The binder covered a surface of a putative quinol monooxygenase from Alphaproteobacteria where helices met a strand and its adjoining loops, with nonpolar and charged side chains lying close together. It was an antibody Fv, whose residues are marked HC (heavy chain) or LC (light chain) and numbered sequentially along each chain; unmarked residues belong to the target. The structures and effects on binding were computed estimates, presumably reasonable but never measured.

Target: MPGTGGAWGRIRKHLTGRAMSDGEAKKIGLVAILTARAGSAAALKDALAAIIPGVRTEPGCLRYDMNVDVEDEHRVVMLEEWSSEAALEAHAQAPAFRSLAARFNELLEVVPVLMRLRLVTMP

Starting Fv: VH: QVQLKQSGPGLVAPSQSLSITCTVSGFFLFMIIPSWVRQPPGKGLEWLGVILNGYNPKYNSALKSRLTISKDNSKSQVFLKMNSLQSEDTARYYCASRFMFSVGQEYWGQGTSVTVSA VL: DVLMTQSPLSLPVSLGDQASISCRSSQSLDDEDEDYQLEWYLQKPGQSPKLLIYKGTKRTSGVPNRFSGSGSGTDFTLKISRVEAEDLGVYYCFQTNGRLSTFGGGTKLEIK

Co-folded model of the target and the binder:
């Protein structure tokens, strides 16, 4: 093959008809920290447990796991993965999440702490 | 469906303070990143600052000493306060925001016209 | 803070013309995966600004494909392949890194 890897890469991409990574959605990781009000930890976990099966069926939901801080039962941590920004935005507007979030003033000591994550690709 | 509605005074005396409230509906305030922008009459847009999720606000460095951006999640409100106003602070002030997980959708308030005159 | 310089300041056109607006930054706006910390806005008279292009090249929902963003590093361009009356107004480039942001000075697209 003439040229360096760049020229070969362009030829292979053209032959397969597949546009790698250009315009493709990237996976989004999310950590959501939900700190229950005193006396509300069980109610918070019950509210999350009620929606988790439905959320896991939402388009683009790759992970939706409830965890509890072993040092503080009032600190619930959601570990989430979504196939795209659009999938996460759709989840945030979906009835399941909206019904849970409508109870946040009742259930949480503070608003959720949200961290959007990008996978660091290792060589 | 997301709306940003602004309120605040239209006329301010020199050396006084400006306070503008931006009320968010149609979405939860903790899910969006609010920012403030101003536009003097006949001039361009000037970014003033942003309030990041769970974080202290960040400001335009030239105006930082006079600006305070804050929010109240329970009232779904974002606040802009600017001290020591002078005539060059006459402008239309906007709140704007976008969903924190997506950059393809952005929402703007109607703007608040502020005139600083003696 | 990043300095953003637009040119031209005024761009007179006839309907149907191609228009090209330049934006230059004082530092690279390159981001991960060929994204850019560069956006384009249109402000029509009497209206709030509207986001047209994000991440340097991506059109927001509802923006016609006659709008295209391009460039890398410190040099970016917005092109309109065939100007329509609804495209008239002031265009701003906008640098944003999630913490600090800067508008360009604006380019007025107007009829000759």
């Amino acid at each position: 093959m003439p040229g360096t890897g760049g020229a070969w890469g362009r030829i292979r991409k053209h032959l397969t008809g597949r546009a790698m990574s250009d315009g493709e959605a990237k996976k989004i990781g999310l950590v959501a920290i939900l700190t229950a009000r005193a006396g509300s930890a069980a109610a918070l976990k019950d509210a999350l447990a009620a929606i988790i099966p439905g959320v896991r069926t939402e388009p683009g939901c790759l992970r939706y796991d409830m965890n509890v801080d072993v040092e503080d039962e009032h600190r619930v941590v959601m570990l989430e993965e979504w196939s795209s920004e659009a999938a996460l935005e759709a989840h945030a507007q979906a009835p399941a999440f909206r019904s849970l979030a409508a109870r946040f003033n009742e259930l949480l000591e503070v608003v959720p702490v949200l961290m959007r994550l990008r996978l660091v690709t290792m060589p | 469906q997301v709306q940003l509605k602004q309120s605040g005074p239209g006329l301010v005396a020199p050396s006084q303070s400006l306070s503008i409230t931006c009320t968010v509906s149609g979405f939860f305030l903790f899910m969006i990143i609010p920012s403030w922008v101003r536009q003097p009459p006949g001039k361009g847009l000037e970014w003033l600052g942003v309030i990041l999720n769970g974080y202290n606000p960040k400001y335009n460095s030239a105006l930082k000493s006079r600006l305070t951006i804050s929010k109240d999640n329970s009232k779904s409100q974002v606040f802009l306060k600017m001290n020591s106003l002078q005539s060059e602070d006459t402008a239309r002030y906007y709140c704007a925001s976008r969903f924190m997980f997506s950059v393809g959708q952005e929402y703007w308030g109607q703007g608040t016209s502020v005139t600083v005159s003696a | 803070d990043v300095l953003m310089t637009q040119s031209p300041l005024s761009l007179p056109v006839s309907l149907g013309d191609q228009a090209s607006i330049s934006c230059r930054s004082s530092q690279s706006l390159d981001d991960e995966d060929e994204d850019y910390q560069l956006e384009w806005y249109l402000q029509k008279p009497g209206q709030s600004p509207k986001l047209l292009i994000y991440k340097g090249t991506k059109r927001t929902s509802g923006v016609p494909n006659r709008f295209s963003g391009s460039g890398s590093g410190t040099d970016f361009t917005l092109k309109i392949s065939r100007v329509e009356a609804e495209d008239l107004g002031v265009y701003y480039c906008f640098q944003t890194n999630g913490r600090l942001s800067t508008f360009g000075g604006g380019t007025k697209l107007e009829i000759k």

Each mutant was made from, and compared with, the best design at that point, called the parent.

Carrying HC F30D, HC M100W and LC K55H, the modelled complex appeared far less stable than the parent. HC F30 had rested against F104, V111, P112 and L114, HC M100 had touched L114, and LC K55 had formed a salt bridge with E85. The mutant could not be placed reliably. Putting a carboxylate in a nonpolar patch was plausibly costly, although the other replacements may have contributed.

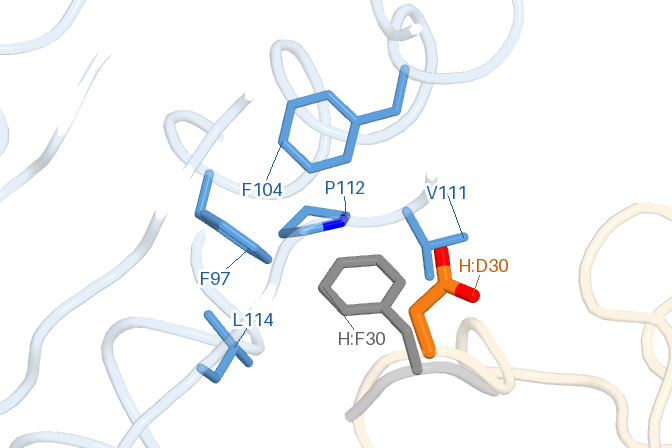
HC F30D, overlaid on the parent's pose, near F104, V111, P112 and L114, with the old side chain gray, the new one orange and target residues blue. In every panel, a dashed line is a polar contact in that particular model; the description keeps to bonds found in a majority of the models.

The HC M31E mutant was predicted to bind more tightly and became the parent. The methionine had lain against A92, F97 and L114, whereas the glutamate formed a salt bridge with R98, a likely source of the gain. The pose shifted, and HC N53 gained a hydrogen bond to the P112 backbone while LC D33 lost its salt bridge with K26.

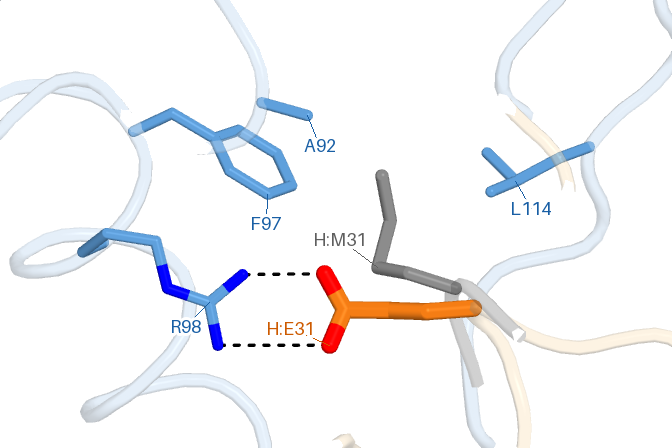
HC M31E with A92, F97, R98 and L114.

HC F101Y with HC V103S appeared beneficial to predicted binding, and both were kept. In a shifted pose, the tyrosine retained the ring's contacts with L88, A92 and L114 but left L30. The valine had only grazed E85 and R116, whereas the serine hydrogen-bonded to both. A small hydroxyl probably suited these charged neighbours better, although neither replacement was tested alone.

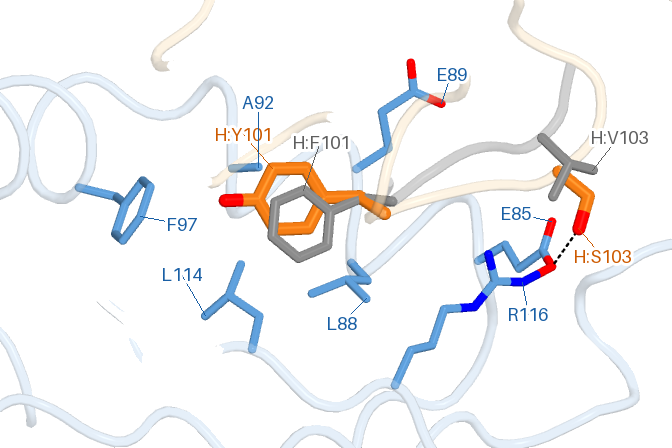
HC F101Y and HC V103S with E85, L88, A92, L114 and R116.

For HC S102I with LC D35E, computed binding was about level with the parent, which was retained. The isoleucine kept the serine's contact with E85 and reached E89, but could hydrogen-bond to neither through its side chain. LC E35 preserved the aspartate's salt bridge with K26.

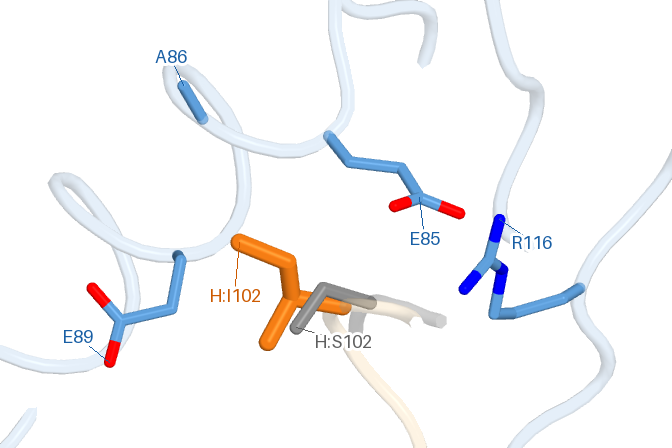
HC S102I with E85, A86, E89 and R116.

With HC E31Y, HC M100F and HC Y101F, the modelled complex looked far less stable. HC Y31 exchanged the R98 salt bridge for contact with A92, F97 and L114. HC F100 spread from L114 to L30, M115 and R116, while HC F101 and HC F30 both lost L114 as the pose moved. The added rings may have displaced useful contacts, compounding the loss of the charge pair.

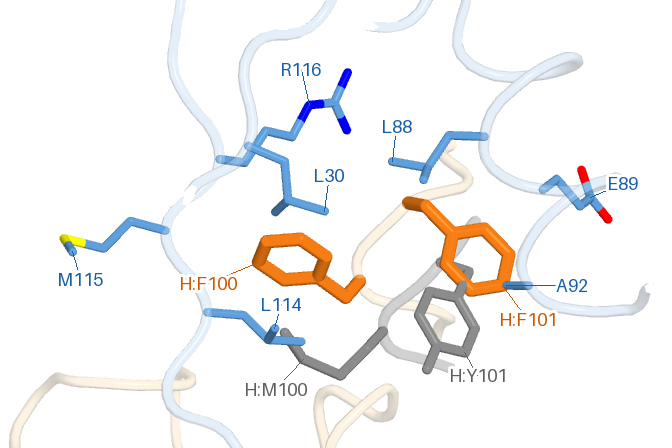
HC Y101F and HC M100F with L30, L88, A92, L114, M115 and R116.

The mutant bearing HC G54N and LC D33E was expected to bind less tightly than the parent. The glycine had brushed V113, but the asparagine found no steady partner. LC E33 left K26 for a salt bridge with R118, and in the altered pose HC N53 lost its bond to the P112 backbone. The new charge pair apparently did not repay the disturbance.

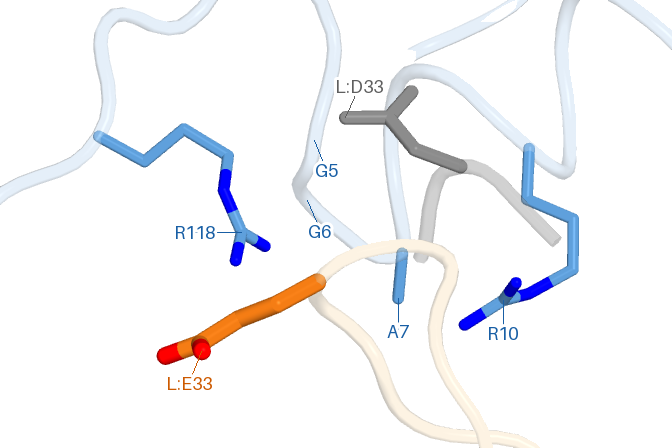
LC D33E with G5, G6, A7, R10 and R118, the parent overlaid on the new pose.

HC F30Y with LC D31E appeared detrimental to computed binding. The tyrosine kept V111, P112 and L114 but lost F104, while either acid at LC position 31 only skimmed R118. This suggested, without proving, that the nonpolar patch accommodated a hydroxyl poorly.

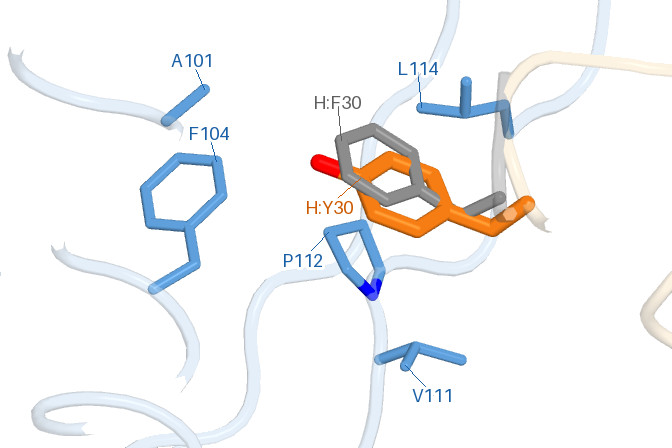
HC F30Y with A101, F104, V111, P112 and L114.

For HC S102T, the binding prediction was near parity, and the parent stood. Threonine added contact with E89 to that with E85, but the pose shifted and HC S103 lost its hydrogen bond to R116, changes that may have offset each other.

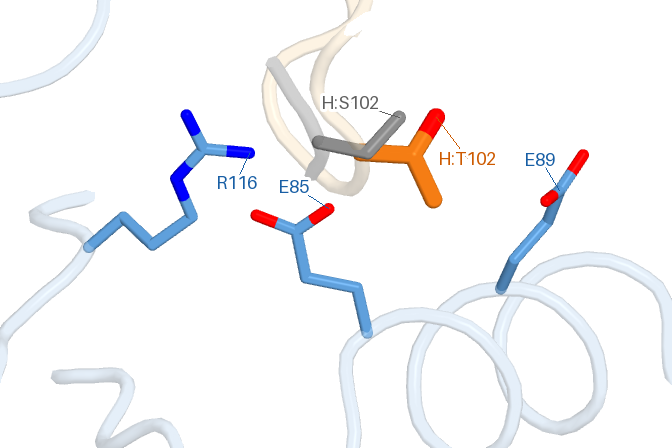
HC S102T with E85, E89 and R116.

Carrying HC S102P, LC D31M and LC D35I, the complex was predicted to be far less stable. In the parent, these positions had respectively touched E85, grazed R118 and paired with K26. No dependable pose emerged to explain the loss, although proline could have distorted the HC loop and isoleucine could not supply the charge facing K26.

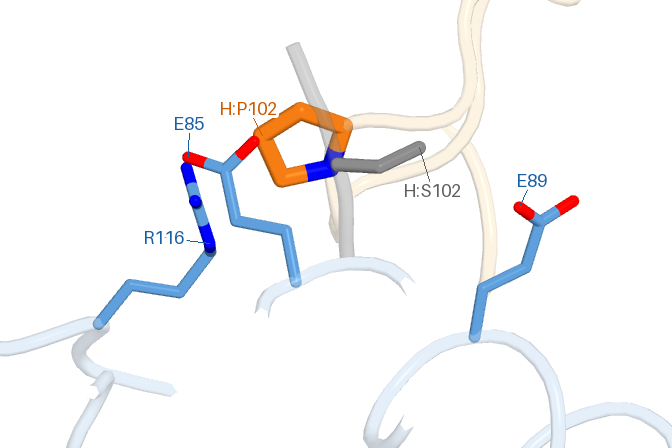
HC S102P with E85, E89 and R116.

The mutant with LC K58N and LC N97L was modelled to bind about as tightly as the parent and was not kept. Neither position held a steady contact with the target before or after. The pose moved and LC E32 lost its packing against R118, at no evident net cost.

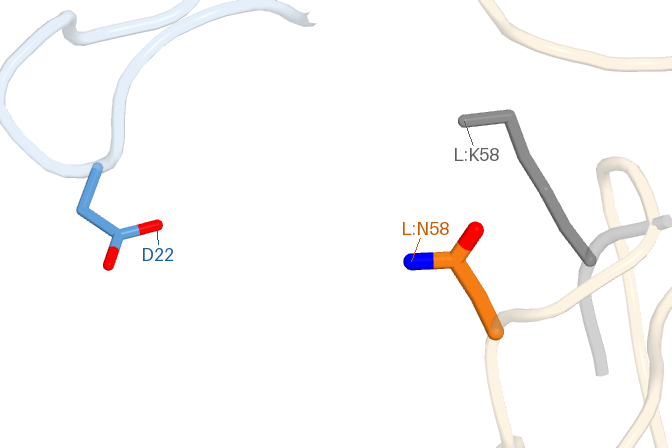
LC K58N with D22.

HC G54A with HC Y101F appeared harmful to predicted binding. The alanine lightly touched L114 and M115 as well as V113, and the phenylalanine added L30 to the tyrosine's contacts. Nearby, HC S102 moved from E85 to E89 and HC S103 lost its bond to R116. Either the added methyl or the missing hydroxyl could have unsettled these contacts.

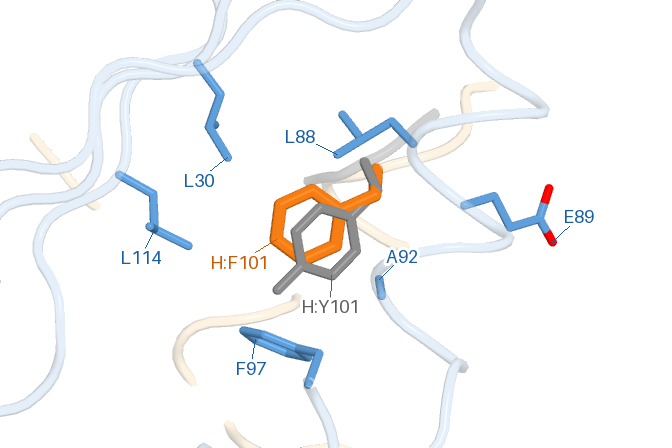
HC Y101F with L30, L88, A92 and L114.

For HC F30L with HC Y101F, computed binding showed a large loss, and the Fv could not be positioned with confidence. The parent's rings had both met L114, with HC F30 extending to F104 and HC Y101 to L88 and A92. Leucine may have filled its patch less well, but its effect was not separated from the loss of the hydroxyl.

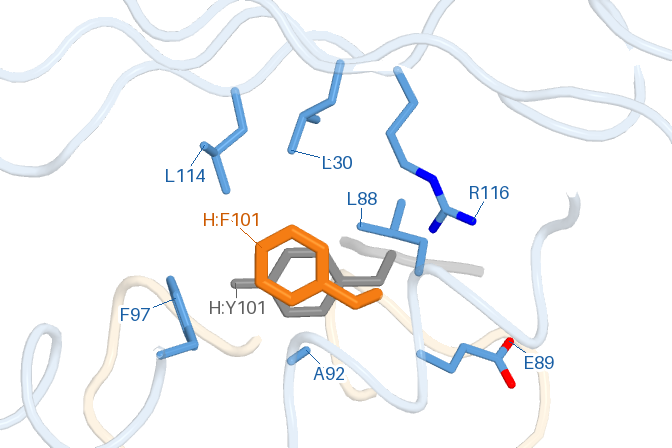
HC Y101F with L30, L88, A92, L114 and R116.

With HC Y101N and HC S103D, the modelled complex appeared far less stable than the parent. No reliable pose was obtained. The replacements removed the ring lying against L88, A92 and L114 and put an acid where serine had hydrogen-bonded to E85 and R116, so lost packing and repulsion from E85 were both plausible causes.

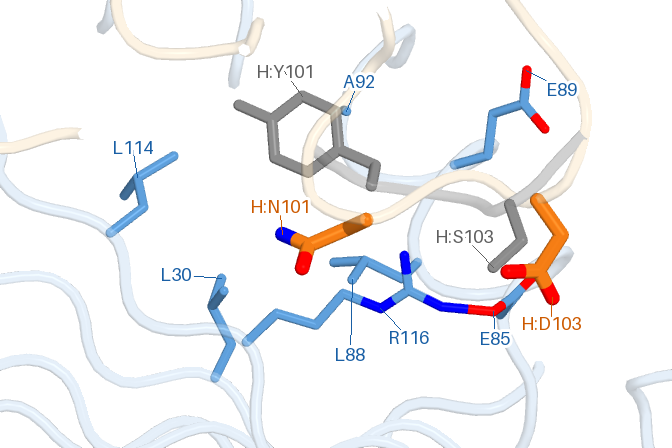
HC Y101N and HC S103D, overlaid on the parent's pose, with E85, L88, A92, L114 and R116.

The mutant combining HC Q105K and LC E32F was predicted to bind more tightly and became the parent. Lysine turned the glutamine's hydrogen bond with E89 into a salt bridge. The phenylalanine gave up a salt bridge with R118 for nonpolar contact with V120, and HC Y101 gained a backbone hydrogen bond to R116. Both new side chains matched their partners chemically, and their contributions were not separated.

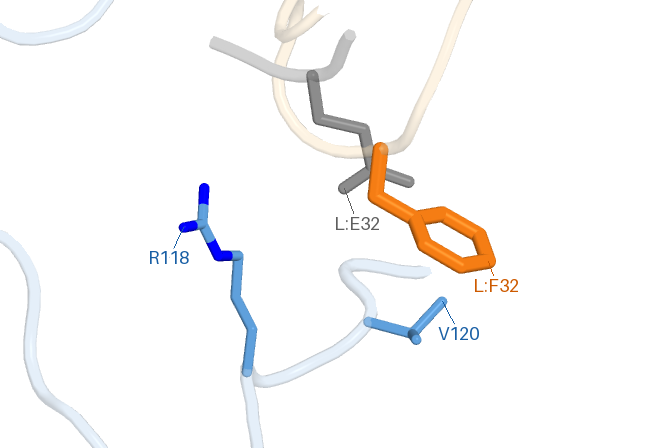
LC E32F with R118 and V120.

HC M100I appeared inconsequential for computed binding, leaving the parent unchanged. Isoleucine lay against L114 as methionine had, and an added backbone hydrogen bond to R116 brought no clear benefit.

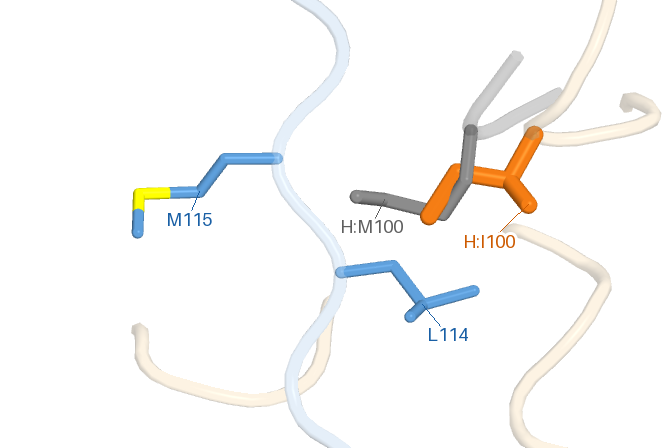
HC M100I with L114 and M115.

For HC F99S, HC M100I and HC S102T together, predicted binding showed a gain, and all were kept. HC S99 lost the phenylalanine's contact with E89, HC I100 held L114 and added a backbone bond to R116, and HC T102 traded the serine's backbone bond to R116 for a hydrogen bond to E85. The latter two replacements had each been neutral alone, HC S102T on an earlier parent. Removing a ring beside an acid may have helped, or the replacements may have worked only in combination.

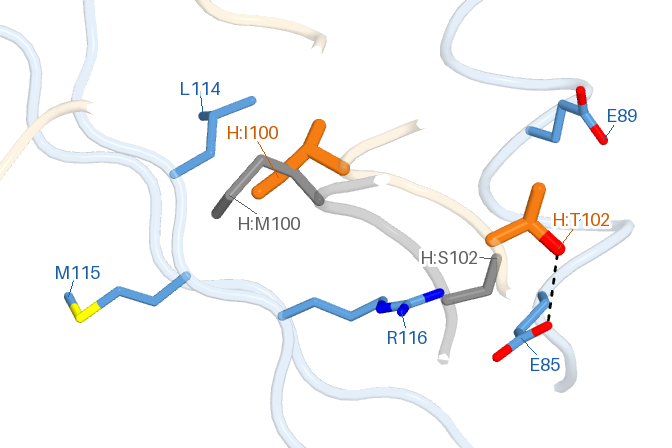
HC S102T and HC M100I with E85, E89, L114, M115 and R116.

This mutant was the best overall, with a confidently modelled interface and far better predicted binding than the starting Fv. It carried HC M31E, F99S, M100I, F101Y, S102T, V103S and Q105K, together with LC E32F.

Final Fv: VH: QVQLKQSGPGLVAPSQSLSITCTVSGFFLFEIIPSWVRQPPGKGLEWLGVILNGYNPKYNSALKSRLTISKDNSKSQVFLKMNSLQSEDTARYYCASRSIYTSGKEYWGQGTSVTVSA VL: DVLMTQSPLSLPVSLGDQASISCRSSQSLDDFDEDYQLEWYLQKPGQSPKLLIYKGTKRTSGVPNRFSGSGSGTDFTLKISRVEAEDLGVYYCFQTNGRLSTFGGGTKLEIK

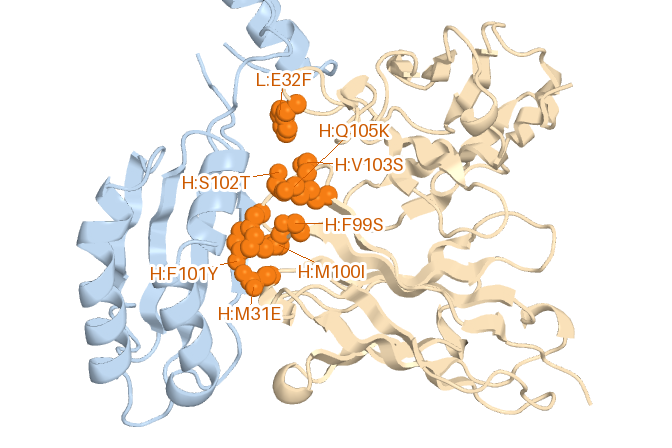
The final complex, with the target pale blue, the binder pale orange and side chains that differ from the start as orange spheres.

The predictions favored a nonpolar centre around L114: phenylalanine at HC 30 against F104, V111 and P112, methionine or isoleucine at HC 100, and tyrosine at HC 101 against L88 and A92. Around it they favored complementary polar groups, namely glutamate at HC 31 for R98, serine at HC 103 for E85 and R116, and lysine at HC 105 for E89. HC 102 tolerated serine, threonine or isoleucine. HC F28 against R98 and A101, HC N53 at the P112 backbone, LC K55 at E85, LC D31 at R118 and LC F32 over R118 and V120 lined the rim. The changes to avoid, all inferred from combined replacements, were substituting HC F30 or HC Y101, enlarging HC G54, adding rings at HC 31 or 100, introducing proline at HC 102 or an acid at HC 103, and removing the charges at LC 35 and 55.